The target is the SecDF P1 head subdomain domain-containing protein from an Actinomycetes bacterium.

Target sequence: MKPTLRNSLSGTLLALSLASCGFGDVAQSSSEDVIEFRQVLSVATAQTTIEAFGQEFKDIDCRNPPTDFEPPIDLIGCSRDENEIYLLGVSELDGNAIDRTKPSTDATAGRQWFVEIDFDDFGTKKFAEFTARVTSLPTPMNQIAITSGNLVITAPSINEAITGGSAQITGNFTLQEASDLSRAIKDRSAIPAFLRWRE

Starting nanobody, numbered sequentially: QVQLQESGGGLVQSGGSLRLSCAASRNSSRLFLMGWYRQAPGNQRELVASIDIGGTTAYVDSVKGRFTISRDIAENTVYLQMNSLNPEDTAVYYCKGYSVRGFVLNSYWGKGTQVTVSS

Structure prediction before any mutation:
């Protein structure tokens, strides 16, 4: 079952330009230490990638992504199990806009831990605008991927605009996994090993 | 560098039809995902339809059943057949295409073509 970003509250929207005017072009080798929010442009399974997208995709190596791209860029992402190959839009929001994060669970969920995110003021407005734009789009373009570099942590469908500045990263997490991911996001550090591809 | 050129726009009465074409420059990289977007005055540019190499299409709800996207992969060309046009369809229509190198998607926009639907 795919994780879904849950709408937290109603609110307002305001656009913030993601276009760089040269300063954002300073070469950083990777954004793996900061999660990013990217629209899904298309998705295929690893088995169907060539049929859907062509022969240029035959040599995609999820385990060895390039380490130097110039942001802002569209990119190819892979799910952790490598079964899904995503075509992703530019990063429209990243973890620097997150004010707080914590592990959380539903009272009745048992083992369904998730990471709760609260954006700052800019992140709240950007996320509201982003979700409002994509919620009316056809599948899969109504999905927002949460990424670390080319790794797609989750790519839930957006069912309505999210205006309250809060979101959830869902998955089949244990408490420890949700805690570790929450801490990594808060500290803007590398995502936990349980999400990274194993050698 | 890929250059995209739209054609086929114009003025048409409500209920009419237009066919847009978008051709990539010769010797361009193959475009694996192509689409049509539109921008009405005072609005942001929005998706209309997309198509991949496998022929999978997607449409926004406002055009389903009226518009048909198609492509000629060999010619790196995408088409939009627009039927049952109404004044809400008035916009500049833009072609967008994607090529790939490594994990990087490169995207390209056309210059746009005006579609005006009179009542």
């Amino acid at each position: 079952m795919k994780p879904t970003l849950r709408n937290s509250l109603s609110g307002t929207l305001l656009a913030l330009s993601l276009a760089s005017c040269g300063f954002g072009d300073v070469a950083q080798s990777s954004s793996e230490d900061v999660i990013e929010f990217r629209q899904v442009l298309s998705v295929a399974t690893a088995q169907t990638t060539i049929e859907a997208f062509g022969q240029e995709f035959k040599d995609i190596d999820c385990r060895n992504p390039p380490t130097d791209f110039e942001p802002p860029i569209d990119l190819i992402g892979c799910s952790r199990d490598e079964n899904e190959i995503y075509l992703l839009g530019v990063s429209e929001l990243d973890g620097n806009a997150i004010d707080r994060t914590k592990p959380s669970t539903d009272a009745t969920a048992g083992r369904q831990w998730f990471v709760e995110i609260d954006f700052d003021d800019f992140g709240t407005k950007k996320f509201a605008e982003f979700t409002a734009r994509v919620t009316s789009l056809p599948t899969p373009m109504n999905q927002i991927a949460i990424t670390s570099g080319n790794l797609v942590i989750t790519a839930p469908s957006i069912n309505e605009a999210i205006t309250g500045g809060s979101a959830q990263i869902t998955g089949n997490f244990t408490l420890q996994e949700a805690s570790d991911l929450s801490r990594a996001i808060k500290d803007r550090s590398a995502i936990p090993a349980f999400l990274r591809w194993r050698e | 560098q890929v250059q995209l050129q739209e054609s086929g726009g114009g003025l048409v009465q409500s209920g009419g039809s237009l066919r847009l074409s978008c051709a990539a420059s010769r010797n361009s990289s193959r475009l694996f995902l192509m689409g049509w977007y539109r921008q009405a005055p005072g609005n942001q540019r929005e998706l209309v339809a997309s198509i991949d190499i496998g022929g999978t299409t997607a449409y926004v709800d406002s055009v389903k059943g009226r518009f048909t996207i198609s492509r000629d992969i060999a010619e790196n060309t995408v088409y939009l057949q627009m039927n049952s046009l109404n004044p809400e369809d008035t916009a500049v229509y833009y072609c967008k295409g994607y090529s790939v190198r490594g994990f990087v998607l490169n995207s390209y926009w056309g210059k746009g073509t005006q579609v005006t639907v009179s009542s």

All structures and binding changes here are computed predictions, and none has been confirmed by measurement.

## Step 1: Position 50

The first mutation takes the binder's serine 50 to tyrosine. This CDR2 serine only grazes the target's Met141. The variant is predicted to be less able to bind. Tyrosine does pack against Met141, so contacts alone do not explain the loss; the ring may be too bulky here.

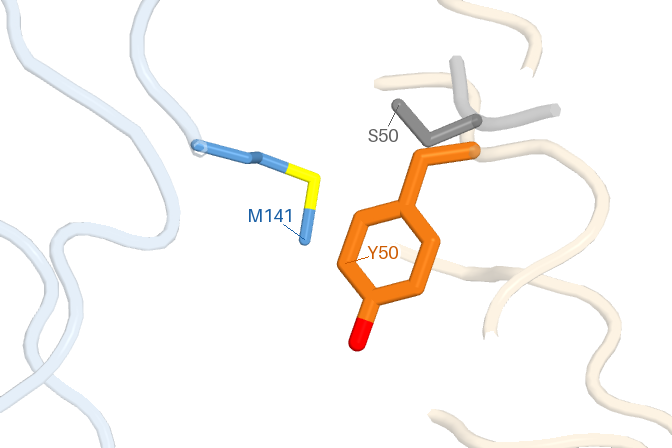
Serine 50 to tyrosine beside the target's Met141, with the old side chain gray, the new one orange and the target blue. Only one of the repeated predictions is pictured each time, with dashes for its possible hydrogen bonds; some don't hold up in repeat predictions, and the text doesn't count them.

## Step 2: Positions 32, 105 and 107

Three mutations come together: phenylalanine 32 to asparagine in CDR1, and leucine 105 to arginine and serine 107 to threonine in CDR3. Phe32 rests on the target's Phe53, Phe57 and Leu87. Leu105 lies against target Asp74, Leu75, Ile76 and Leu87, and Ser107 brushes Asp74.

Think of this as a large downgrade to predicted binding. No reliable complex emerges, plausibly because polar groups replace two side chains that covered hydrophobic surface.

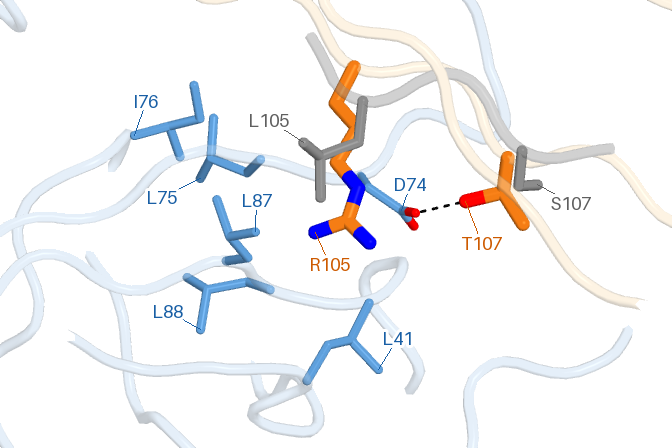
Leucine 105 to arginine and serine 107 to threonine, with target Asp74, Leu75, Ile76 and Leu87.

## Step 3: Positions 30, 50 and 103

Next come arginine 30 to threonine, serine 50 to asparagine and phenylalanine 103 to tryptophan. Arg30, in CDR1, forms a salt bridge with target Glu56, and Ser50 makes little contact. Phe103, in CDR3, nestles among target Ile60, Asp61, Pro65, Pro66, Ile76 and Asn150.

Predicted binding gets better, and all three mutations are carried forward. Trp103 keeps those neighbors and a backbone hydrogen bond to Ile76, and also reaches target Cys78. Thr30 gives up the salt bridge, while Asn50 touches the target only lightly. The larger ring may fill its site better, though its contribution is not isolated.

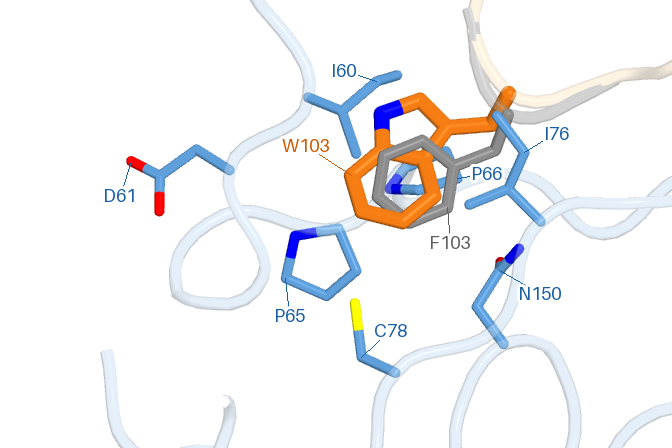
Phenylalanine 103 to tryptophan among target Ile60, Pro65, Pro66, Ile76 and Cys78.

## Step 4: Positions 33, 59 and 100

This step changes leucine 33 to aspartate, tyrosine 59 to leucine and valine 100 to alanine. The first two skim target Leu41 and Pro138, respectively, while Val100 sits against Glu56 and Phe57 of a target helix.

The variant is expected to bind far less well than the best design so far. Ala100 retains only Phe57, and backbone bonds to target Ala52 and Asp74 disappear. Reduced packing and a charge near hydrophobic surface could both contribute.

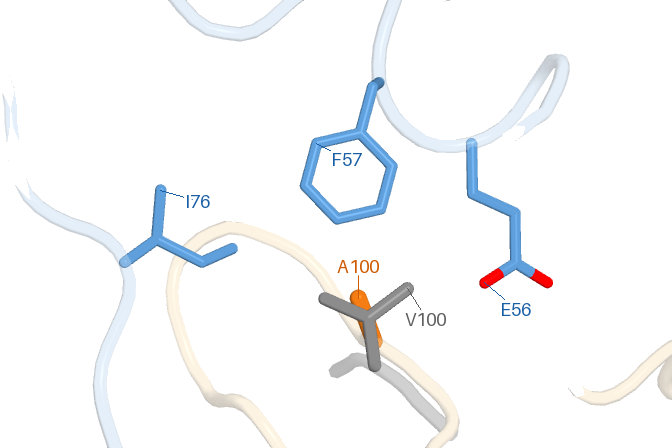
Valine 100 to alanine beside target Glu56 and Phe57.

## Step 5: Position 32

The single mutation is phenylalanine 32 to isoleucine, where the ring meets target Phe53, Phe57 and Leu87. Think of it as an upgrade to predicted binding, and this variant becomes the best design so far.

Isoleucine keeps all three partners. The binder's Leu33 now packs against target Leu41, although its Leu105 loses target Ile76. A smaller hydrophobic side chain may let CDR1 settle more snugly.

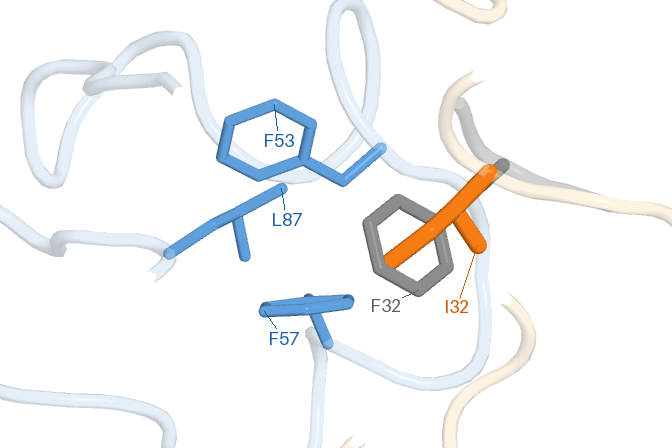
Phenylalanine 32 to isoleucine against target Phe53, Phe57 and Leu87.

## Step 6: Positions 53, 104 and 105

Here the mutations are isoleucine 53 to valine, valine 104 to isoleucine and leucine 105 to glycine. Ile53, in CDR2, contacts target Phe53; Val104 contacts target Ile73; and Leu105 covers target Asp74, Leu75 and Leu87.

Modelled binding gets much worse. The two conservative replacements keep their partners, but Gly105 retains only a backbone hydrogen bond to Asp74. The missing leucine side chain is the likeliest cause.

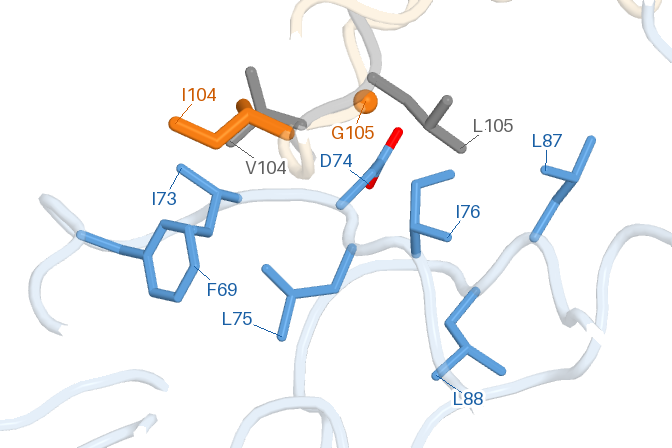
Leucine 105 to glycine and valine 104 to isoleucine, with target Ile73, Asp74, Leu75 and Leu87.

## Step 7: Position 53

Now the binder changes isoleucine 53 to leucine. The isoleucine leans on target Phe53 and makes a backbone hydrogen bond to target Ala52. The variant is predicted to bind about equally well and is not adopted. Both interactions persist, suggesting that the exact branching matters little.

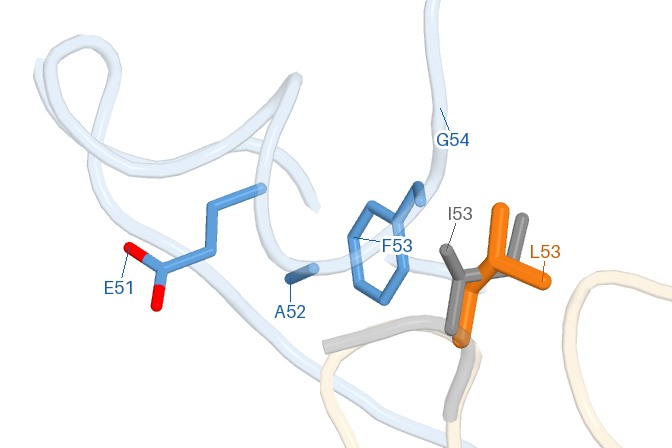
Isoleucine 53 to leucine beside target Ala52 and Phe53.

## Step 8: Positions 52, 59 and 103

This step combines aspartate 52 to serine, tyrosine 59 to aspartate and tryptophan 103 to lysine. Asp52 rests on target Ala52 and Phe53, Tyr59 grazes target Pro138, and Trp103 occupies the site around target Pro65 and Ile76.

Think of the combination as a downgrade to predicted binding. Lys103 hydrogen-bonds to the target backbone at Asn64 and Thr67 but loses the ring's packing. Ser52 scarcely reaches Ala52, and CDR2's backbone bonds to that residue vanish. The new polar contacts probably cannot repay these losses.

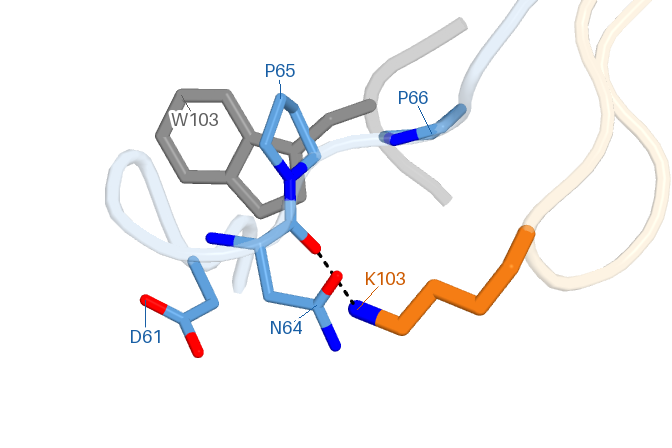
Tryptophan 103 to lysine near target Asp61, Asn64, Pro65 and Pro66, with the old binder laid onto the new pose.

## Step 9: Positions 102, 104 and 105

CDR3 receives glycine 102 to tyrosine, valine 104 to leucine and leucine 105 to valine. Gly102 brushes target Ile60 and Ile76, Val104 meets target Ile73, and Leu105 lies along the Leu75 strand.

Predicted binding gets worse. Tyr102 adds little contact, and Leu104 slips from Ile73. Val105 still packs well, but the backbone bonds from positions 103 and 105 to target Ile76 and Asp74 are gone. The loop seems to need its backbone alignment as well as hydrophobic side chains.

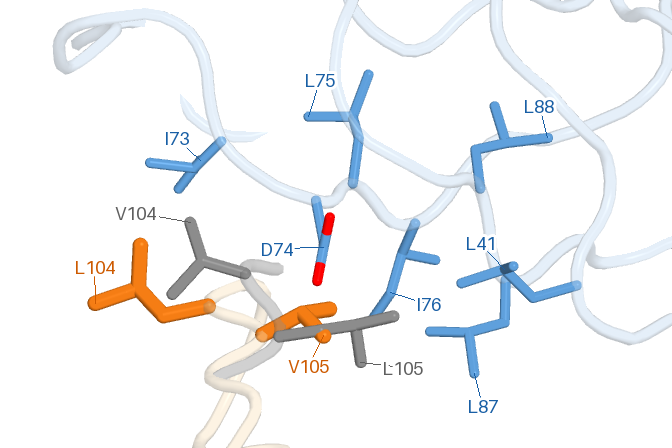
Leucine 105 to valine and valine 104 to leucine, with target Ile73, Asp74, Leu75 and Ile76.

## Step 10: Position 50

The mutation is asparagine 50 to threonine, at a residue lightly touching target Leu41 and Met141. The variant is expected to be about as able to bind, so asparagine stays. Threonine packs against Met141, as tyrosine did, and in neither case does that contact appear to bring a gain.

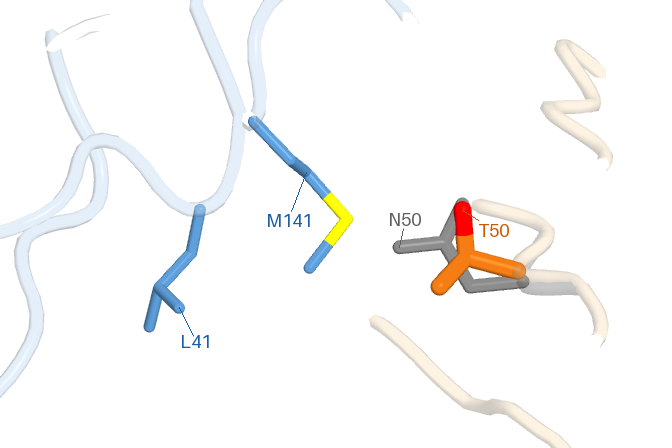
Asparagine 50 to threonine near target Leu41 and Met141.

## Step 11: Positions 52, 98 and 102

The next set is aspartate 52 to glutamine, tyrosine 98 to glutamine and glycine 102 to asparagine. Asp52 lies against the target helix, Tyr98 in CDR3 covers target Leu41, and Gly102 makes only glancing contacts.

Think of this as a predicted downgrade. Gln52 and Gln98 gain hydrogen bonds to target Ser42 and Asp74, respectively, but Leu41 loses packing from both binder positions 98 and 33. Hydrogen bonds must compete with water and may be worth less than covering that leucine.

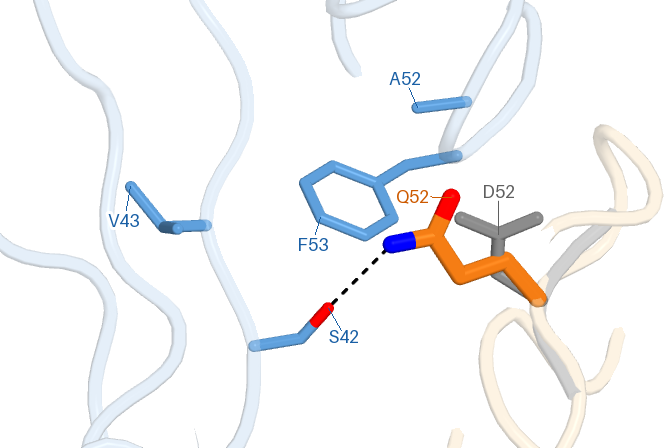
Aspartate 52 to glutamine with target Ser42, Ala52 and Phe53.

## Step 12: Positions 58, 98 and 104

This step changes alanine 58 to glycine, tyrosine 98 to asparagine and valine 104 to serine. The original side chains pack against target Pro138, Leu41 and Ile73, respectively.

Computed binding gets far worse. All three contacts are lost, along with backbone bonds to target Ala52 and Ile76. Asn98 bonds to target Asp74, apparently too little to offset so much lost hydrophobic contact.

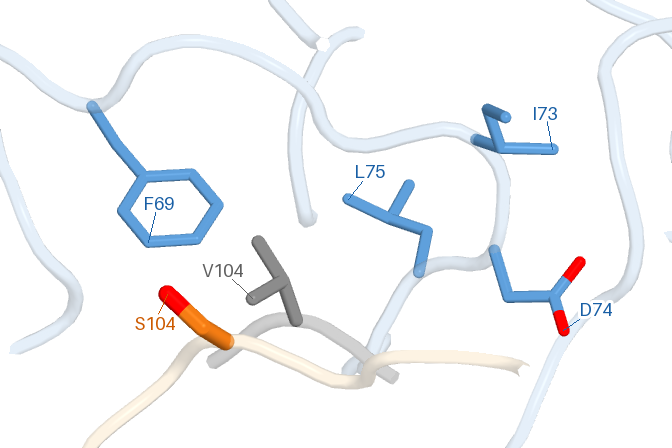
Valine 104 to serine near target Phe69 and Ile73.

## Step 13: Positions 98, 100 and 104

Tyrosine 98 to asparagine returns, now with valine 100 to histidine and valine 104 to phenylalanine. Tyr98 covers target Leu41, Val100 meets target Glu56 and Phe57, and Val104 meets target Ile73.

The variant is predicted to be less able to bind. His100 keeps its partners and hydrogen-bonds to Glu56, while Phe104 shifts to target Phe69. Asn98 again trades Leu41 for Asp74, a possible cause, though position 98 is never changed alone.

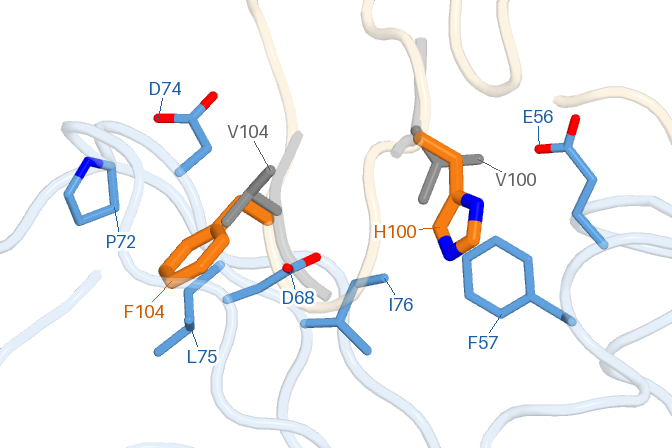
Valine 104 to phenylalanine and valine 100 to histidine, with target Glu56, Phe57 and Ile76.

## Step 14: Positions 52, 53 and 103

The mutations are aspartate 52 to methionine, isoleucine 53 to histidine and tryptophan 103 to tyrosine. The CDR2 pair contacts target Ala52 and Phe53, while Trp103 extends to target Cys78 and Asn150.

Think of this set as a downgrade to modelled binding. Tyr103 packs extensively and bonds to the target backbone at Asp61 and Cys62, but no longer reaches Cys78 or Asn150. CDR2 also loses backbone bonds to target Glu51 and Ala52, so either region could be responsible.

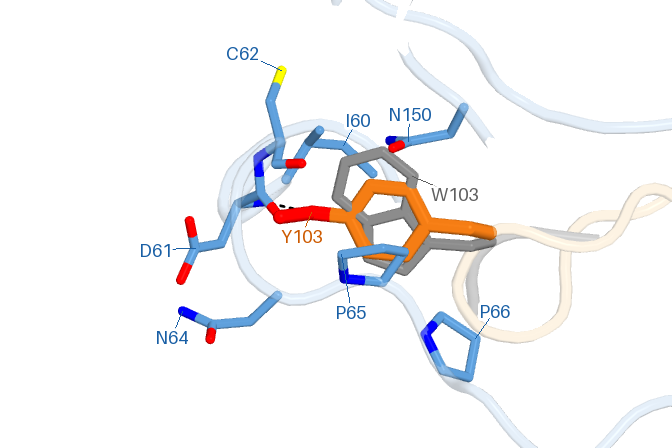
Tryptophan 103 to tyrosine among target Asp61, Cys62, Pro65 and Asn150.

## Step 15: Positions 100, 105 and 107

CDR3 now takes valine 100 to proline, leucine 105 to glycine and serine 107 to lysine. Val100 touches the target helix, Leu105 covers target Leu75 and Leu87, and Ser107 skims target Asp74.

Predicted binding gets much worse, and no dependable arrangement is found. Proline restricts the backbone while glycine loosens it and removes a side chain, so the loop may lose both shape and packing.

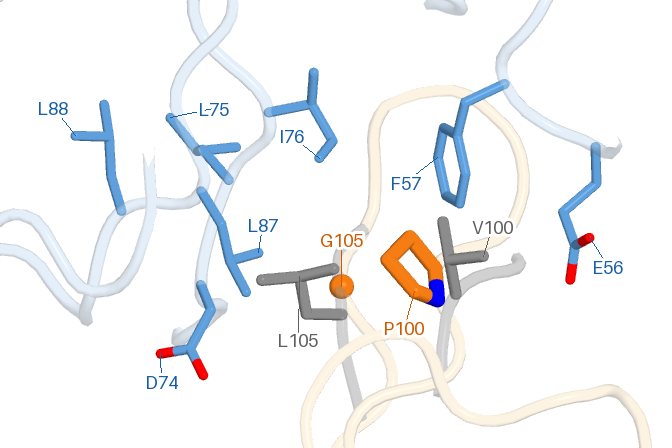
Leucine 105 to glycine and valine 100 to proline, with target Glu56, Phe57, Leu75 and Leu87.

## Step 16: Position 105

The mutation is leucine 105 to asparagine. The leucine packs against target Asp74, Leu75 and Leu87, and its backbone bonds to Asp74. The variant is predicted to be far less able to bind.

Asparagine still touches Asp74 but loses the bond and both leucines, and contacts with the target helix also loosen. Since the two side chains are similar in size, this isolated mutation points to a need for hydrophobic character.

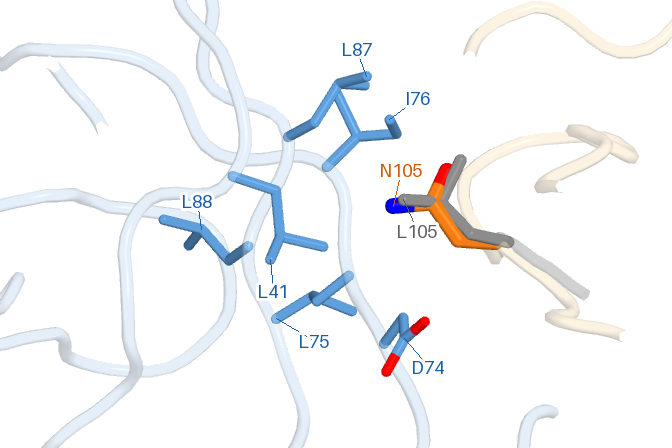
Leucine 105 to asparagine beside target Asp74, Leu75 and Leu87.

## The resulting design

The best design overall comes from step 5. It carries arginine 30 to threonine, phenylalanine 32 to isoleucine, serine 50 to asparagine and phenylalanine 103 to tryptophan. It is predicted to bind far better than the starting nanobody, with a confidently modelled interface.

Final sequence: QVQLQESGGGLVQSGGSLRLSCAASRNSSTLILMGWYRQAPGNQRELVANIDIGGTTAYVDSVKGRFTISRDIAENTVYLQMNSLNPEDTAVYYCKGYSVRGWVLNSYWGKGTQVTVSS

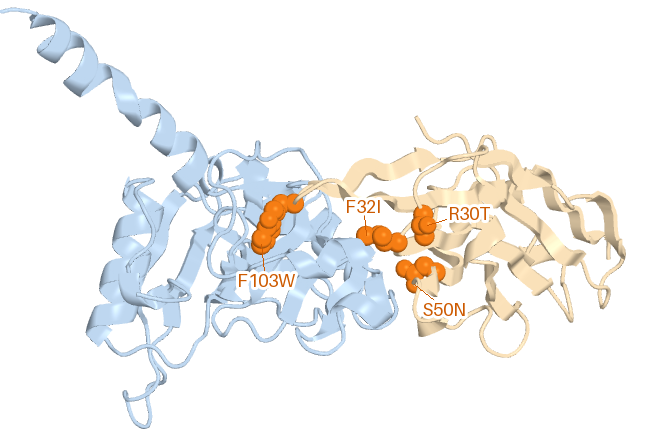
The final complex, with the target pale blue, the binder pale orange and side chains that differ from the start as orange spheres.

The predictions favor hydrophobic packing supported by backbone hydrogen bonds. The clearest preferences are for the binder's Leu105 over target Leu75 and Leu87, and Ile32 against target Phe53, Phe57 and Leu87. Position 53 accepts isoleucine or leucine, and position 50 asparagine or threonine.

Combined mutations suggest, less firmly, keeping a large aromatic at 103, preferably tryptophan, along with Tyr98 on target Leu41 and compact valines at 100 and 104. The predictions also favor preserving the backbone bonds from CDR2 to target Glu51 and Ala52, and from CDR3 to target Asp74 and Ile76. They disfavor glycine or polar residues at 105, tyrosine at 50, and trading hydrophobic contacts for new side-chain hydrogen bonds.